The starting design was a 75-residue minibinder with two helices and a short strand, directed against signal peptidase I from the Terrabacteria group. All structures and binding effects described here were computed, and none was measured.

Target sequence: MGNANVDAPQDRGWLLGYFKPPGDIRHSDDVEIKWGVHPRGDRRARWATGEKRTALLVLISGRFRLEFPGRNVVLSRQGDYVVWGPGVDHSWYAEEESVVLTVRWPSIPGYAVTPE

Starting binder: MSFEERFLKPKKELKEIFDQMEDKGEQKFTLYVIPGPDGELDEEKILEANNLEDVYKQIVKILYKGMKKYEEKKQ

Predicted complex (target, then binder):
Amino acid sequence: MGNANVDAPQDRGWLLGYFKPPGDIRHSDDVEIKWGVHPRGDRRARWATGEKRTALLVLISGRFRLEFPGRNVVLSRQGDYVVWGPGVDHSWYAEEESVVLTVRWPSIPGYAVTPE
Amino acid sequence: MSFEERFLKPKKELKEIFDQMEDKGEQKFTLYVIPGPDGELDEEKILEANNLEDVYKQIVKILYKGMKKYEEKKQ
């Protein structure tokens, strides 16, 4: 298929999703996949609320904290992962320079590819 | 495109990503499952895996179930 380090920068981290052109091998209305590179100290600007998708995040490298109401989950080894359902408020913080793989479903219209 | 074909696409992408990860042999990994208020995920639990192949298989299983459940909601 490809190489995430080569392919993801072309679309600001995205490898699969609805926003890919129709007919593109990476287009999907069902699943979106993102390769996220985070410098140490990077954090979500604010807590995610009202999320209607199920999300899964896998640590590729580094140390990455998922924050939930009343608990935190620190991913510290390559392959550590967390999954959460729709409606779960969350945030995150990169305790070290980290690379994370995020998988969410469905891939829904309205997502914008923006600098983050 | 059939549901199975639509599932195969993200499965292959994940496989290629996992195949590129450094294999450090047997080691323990932890999966945390955080159920939402709607009960889509069954229950909060902590799963263990002994190698990256097992992590991949668990992720693929979770993805399949989630995509299937969403497909059923669209009917």

The binder's strand paired with a target strand, with Tyr32 and Ile34 making backbone hydrogen bonds to target Tyr81, Val83 and Gly85. The first helix lay across target Leu16, Val31, Ile33 and Leu101, while the second covered target Leu56, Tyr81 and Trp105. Each mutant carried one or more swaps in the binder and was compared with the current lead, initially this starting design.

The first mutant combined Glu16 to Ile with Leu31 to Met. Glu16, in the first helix, had touched target Met1 and hydrogen-bonded to the Gly2 backbone, while Leu31, in the strand, had rested on target Tyr81. The mutant was predicted to bind far more weakly and had no reliable pose. Either the lost hydrogen bond or the more flexible strand side chain could have contributed.

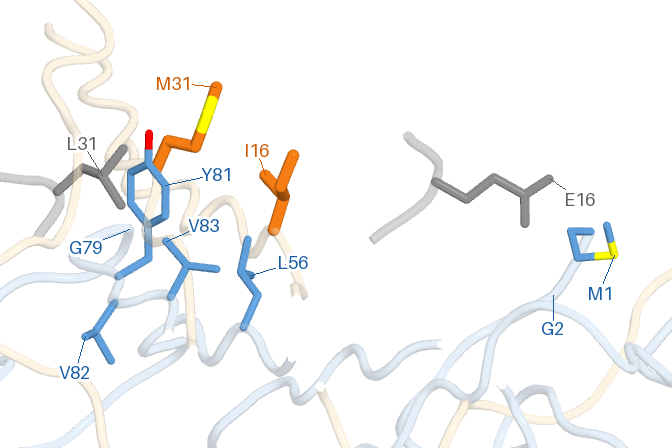
Glu16 to Ile and Leu31 to Met, laid onto the earlier pose near target Met1, Gly2 and Tyr81, with old side chains gray, new ones orange and target residues blue. These views use one predicted model apiece and draw its polar contacts as dashes; the text goes by what most predictions agree on, which may be fewer bonds.

Glu16 to Tyr was then tried with Ile17 to Leu and Met67 to Phe. Glu16 had met the target's amino terminus, Ile17 target Leu101, and Met67, in the second helix, target Asp30 and Val31. The combination was computed to be unfavorable. The binder could not be placed with confidence, so no contacts explained the result.

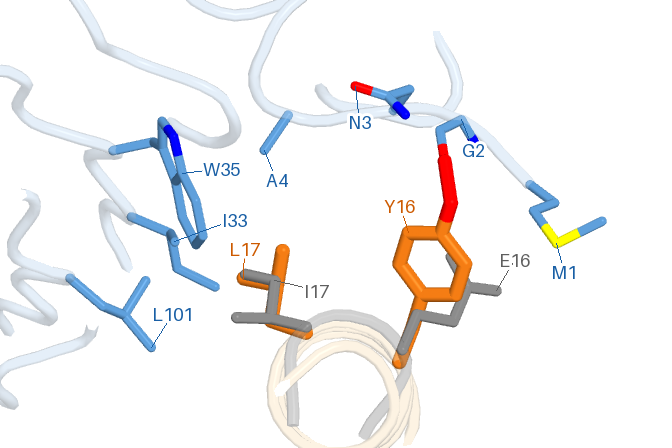
Ile17 to Leu and Glu16 to Tyr, with target Met1, Gly2, Trp35 and Leu101.

Leu14 to Glu changed a first-helix residue that had leaned on target Ile33. Predicted binding was much weaker, and no dependable pose emerged. A carboxylate is costly to remove from water, and this nonpolar patch probably offered nothing in return.

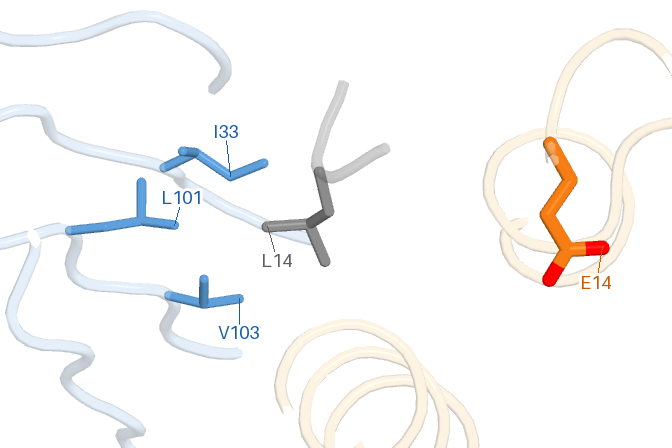
Leu14 to Glu, laid onto the earlier pose beside target Ile33, Leu101 and Val103.

Ile46 to Lys altered a loop position that had no sustained contact with the target. This mutant was predicted to bind more tightly and became the current lead. The lysine made no lasting contact either, leaving the gain unexplained, although a charged residue may better suit a solvent-facing loop.

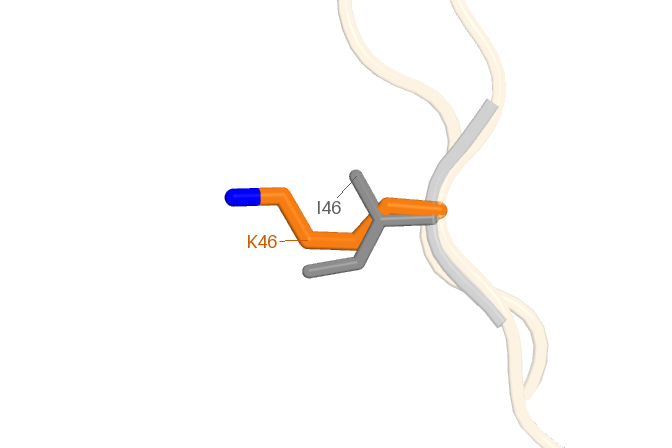
Ile46 to Lys, with no target residue near enough to draw.

The next mutant carried Pro10 to Arg, Gly36 to Leu and Leu63 to Ile. Pro10 in the first helix and Leu63 in the second had shared target Val31, Leu63 also reaching Trp105, while Gly36 had skimmed the target loop around Pro86. The modelled interface deteriorated. Arg10 added target Leu16 and a hydrogen bond to the His27 backbone, Leu36 met target Gly85, and Ile63 met target Leu56, Val103 and Trp105. Binder Lys9, however, lost its bonds to the target backbone at Ile25 and His27. The arginine may have displaced it, though no swap was isolated.

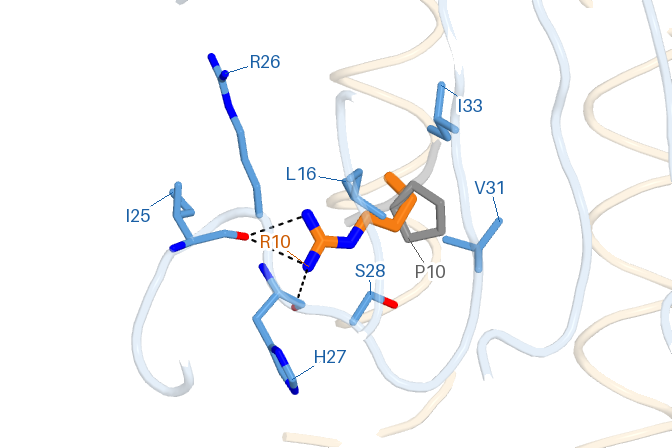
Pro10 to Arg, with target Leu16, Ile25, His27 and Val31.

In the current lead, Ile17 lay against target Trp35 and Leu101. The swap Ile17 to Glu was computed to be strongly unfavorable and left the pose uncertain. As at binder position 14, the likely cause was a charge on the helix's hydrophobic face.

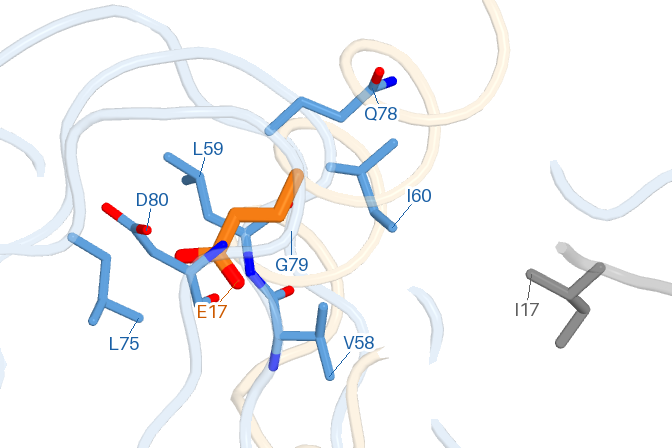
Ile17 to Glu, laid onto the earlier pose, with target Val58, Ile60 and Gln78.

Gln20 to Ala and Glu40 to Ala were made together. Gln20, in the first helix, had bonded to the target Gly2 backbone, and Glu40, in a loop, had bonded to target Thr54 and touched Pro86. Predicted binding was about the same, and the swaps were not kept. Both hydrogen bonds disappeared while Ala40 still touched Pro86, suggesting that those bonds contributed little.

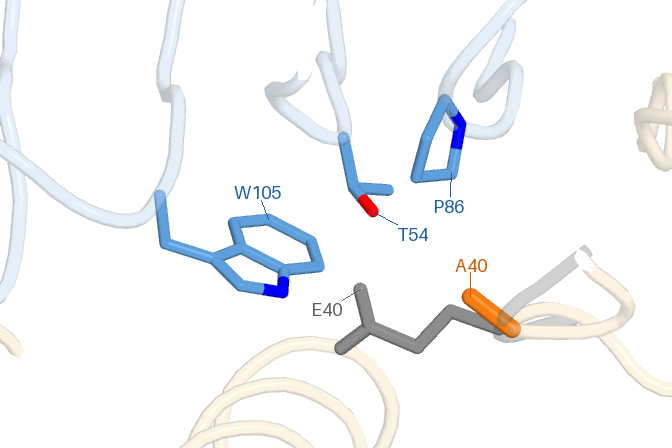
Glu40 to Ala, with target Thr54, Pro86 and Trp105.

Val55 to Leu lengthened a second-helix side chain that had sat on target Tyr81. The swap was computed to be roughly neutral and was set aside. Leucine additionally reached target Gly79, but contacts lost elsewhere, including a salt bridge from binder Glu13 to target Arg26, may have offset this.

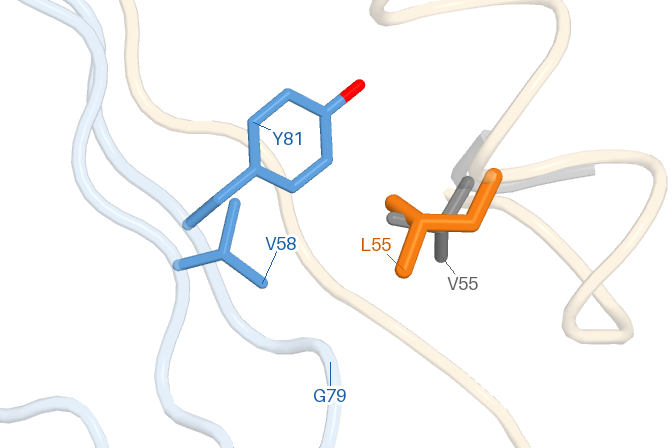
Val55 to Leu, with target Val58, Gly79 and Tyr81.

Gly66 to Arg came at a point where the second helix had only brushed target Trp105. The mutant was predicted to bind far more weakly, with no trustworthy placement. Glycine may have allowed a close approach that a long, charged side chain prevented.

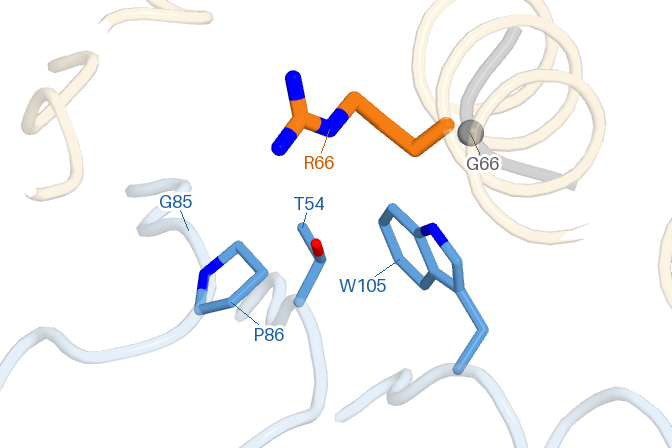
Gly66 to Arg, with target Thr54, Pro86 and Trp105.

Leu63 to Ile returned alongside Gln27 to Glu and Tyr70 to Glu. Leu63 had contacted target Val31 and Trp105, Gln27 in a loop had grazed target Gln78, and Tyr70 in the second helix had rested on target Pro106. The modelled interface improved, and all three were carried forward. Ile63 exchanged Val31 for target Val103, Glu70 stayed on Pro106, and Glu27 lay just within reach of target Arg77. Attraction to that arginine may have helped, but the credit could not be divided, and Ile63 had also appeared in an unfavorable combination.

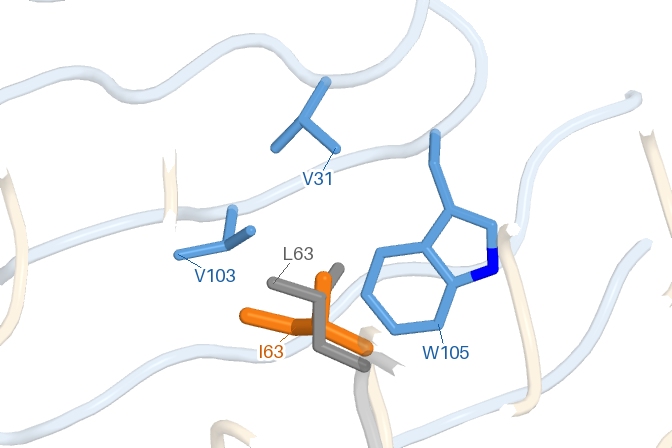
Leu63 to Ile, with target Val31, Val103 and Trp105.

Ile34 to His changed a strand residue that had nestled against target Phe68 and Trp84 and paired with the backbone of Val83 and Gly85. Binding was predicted to weaken. Histidine kept only a glancing contact with Val83. The β-branched, nonpolar isoleucine probably supported both strand geometry and packing against the aromatic rings.

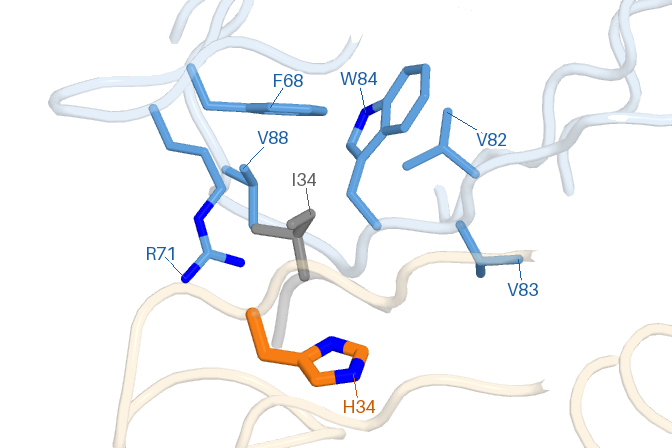
Ile34 to His, with target Phe68, Val83 and Trp84.

Gly36 to Pro lay in the loop just beyond, where glycine had lightly touched target Gly85, Pro86 and Val88. This swap was computed to be unfavorable. Proline grazed only Val88, and binder Val33 and Leu41 both lost target Val83. Its ring may have restricted a backbone conformation that positioned those neighbors.

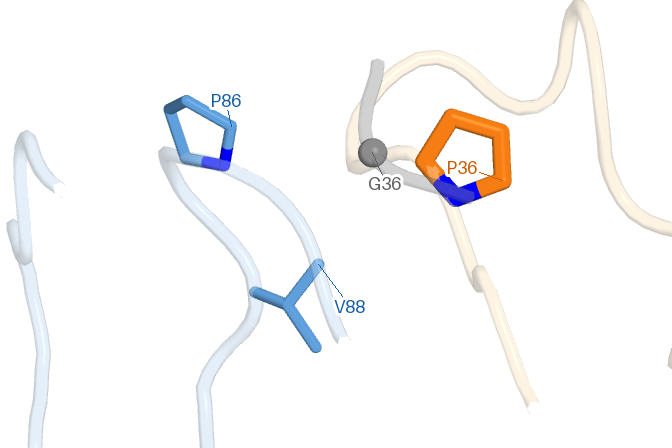
Gly36 to Pro, with target Pro86 and Val88.

Glu13 to Ile replaced a first-helix residue that had lain against target Ile33. Tighter binding was predicted, and the mutant became the current lead. Isoleucine kept Ile33 and added target Leu15 and Leu16, although binder Leu14 lost its own contact with Ile33. A nonpolar side chain apparently suited this aliphatic patch better than a carboxylate.

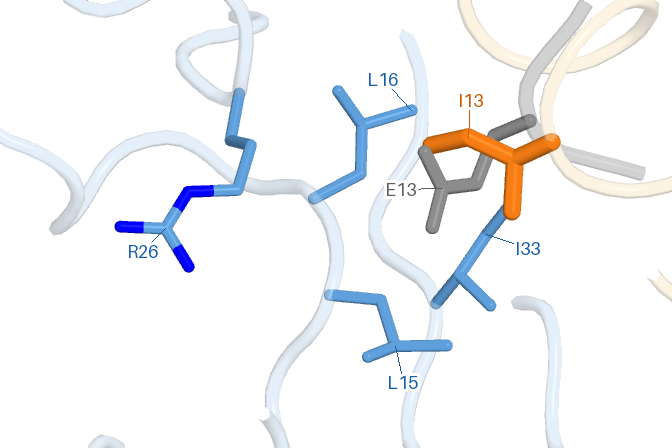
Glu13 to Ile, with target Leu15, Leu16, Arg26 and Ile33.

Leu52 to Phe enlarged a second-helix residue at the fringe of target Gln78 and Gly79. The modelled interface deteriorated. The ring settled on Gln78, but binder Glu22 lost its backbone hydrogen bond to that residue, and binder Ile59 lost target Val58. The added bulk may have shifted the surrounding packing.

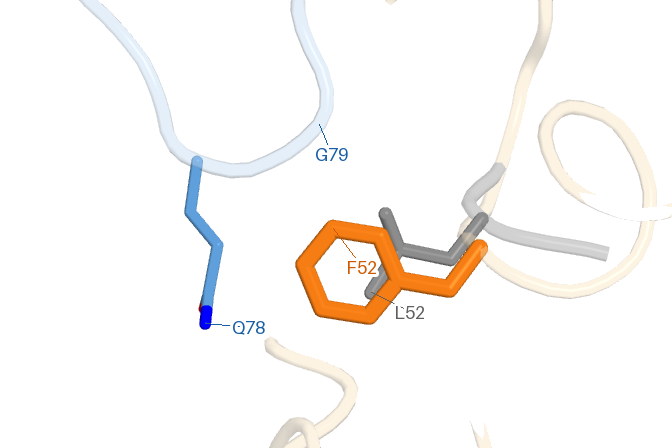
Leu52 to Phe, with target Gln78 and Gly79.

Glu27 to Gly was paired with Val33 to Ile. By this stage Glu27 formed a salt bridge with target Arg77, and Val33, in the strand, touched target Val83. The pair was computed to be favorable and was adopted. Gly27 bonded to Arg77 through its backbone, Ile33 kept Val83, and binder Ile34 gained target Val82. A more pliable loop, fuller strand packing or both may have outweighed the lost salt bridge.

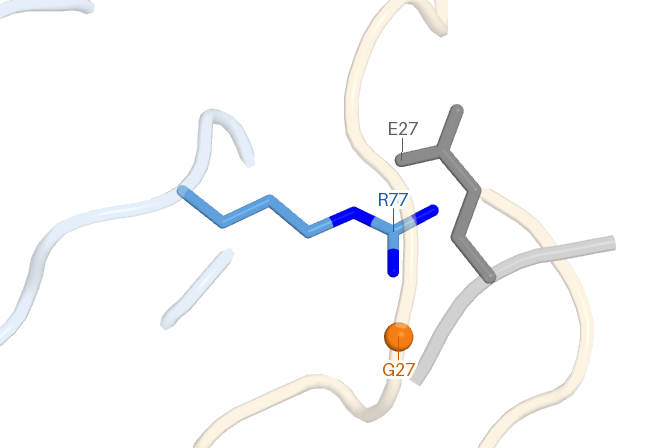
Glu27 to Gly beside target Arg77, with the old binder laid onto the new pose.

Glu40 to Ser revisited the loop residue resting on target Pro86. Predicted binding hardly changed, and the current lead was retained. Serine only skimmed target Thr54 and Pro86, which, like the earlier alanine, suggested that a long side chain was dispensable here.

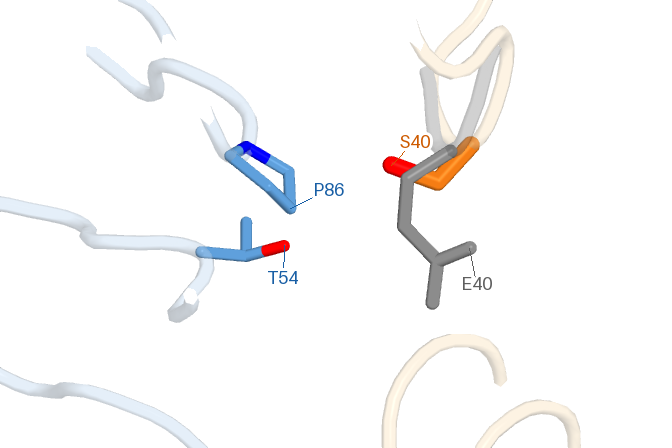
Glu40 to Ser, with target Thr54 and Pro86.

Ile59 to Ser changed a second-helix residue seated among target Leu56, Val58 and Tyr81. The modelled interface deteriorated sharply. Serine scarcely reached any of the three, and probably left a gap and a poorly satisfied hydroxyl in a hydrophobic cluster.

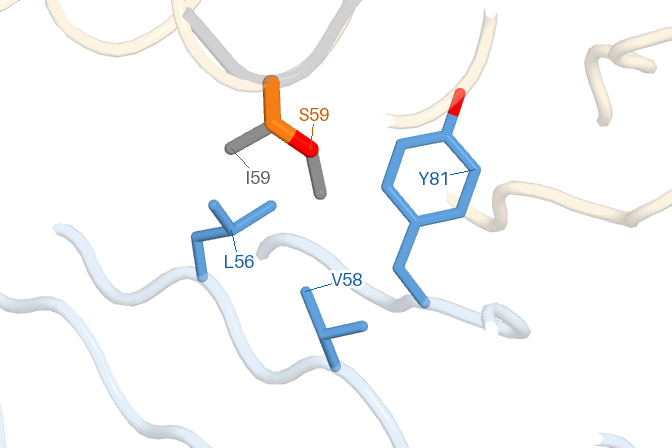
Ile59 to Ser, with target Leu56, Val58 and Tyr81.

One helical turn along, Ile62 to Thr altered a residue spanning target Leu56, Tyr81, Val83 and Trp105. This mutant was predicted to bind more weakly. Threonine retained only Trp105, implying that β-branching could not substitute for isoleucine's nonpolar bulk.

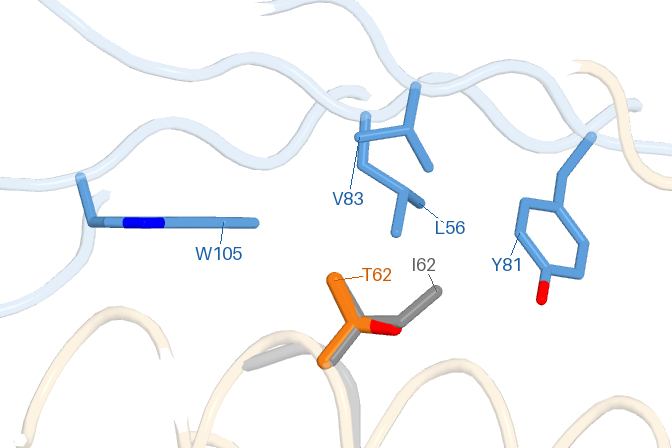
Ile62 to Thr, with target Leu56, Tyr81, Val83 and Trp105.

The best design overall was the lead produced by Glu27 to Gly and Val33 to Ile, and it was predicted to bind far more tightly than the start, with a confidently modelled interface. Its net swaps were Glu13 to Ile, Gln27 to Gly, Val33 to Ile, Ile46 to Lys, Leu63 to Ile and Tyr70 to Glu.

Final binder: MSFEERFLKPKKILKEIFDQMEDKGEGKFTLYIIPGPDGELDEEKKLEANNLEDVYKQIVKIIYKGMKKEEEKKQ

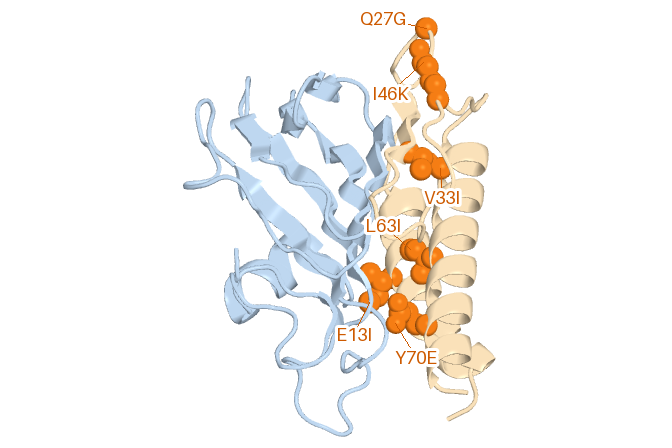
The whole final complex, with the target pale blue, the binder pale orange and side chains that differ from the start as orange spheres.

The predictions favored a binder that paired its strand with the target backbone from Tyr81 to Gly85 and surrounded that pairing with hydrophobic side chains. In the strand, Ile34 served against target Phe68 and Trp84. The first helix did best with nonpolar residues at 13, 14 and 17, facing the patch of target Leu15, Leu16, Ile33, Trp35 and Leu101, and the second with full-sized aliphatic residues at 59 and 62, over target Leu56 and Tyr81. Target Arg77 could be engaged through the loop backbone, binder positions 20 and 40 tolerated small residues, and lysine was preferred to isoleucine at 46, away from the interface. The models argued against glutamate at binder position 14 or 17, small polar residues at 59 or 62, histidine at 34, phenylalanine at 52, and replacing Gly36 with proline or Gly66 with arginine.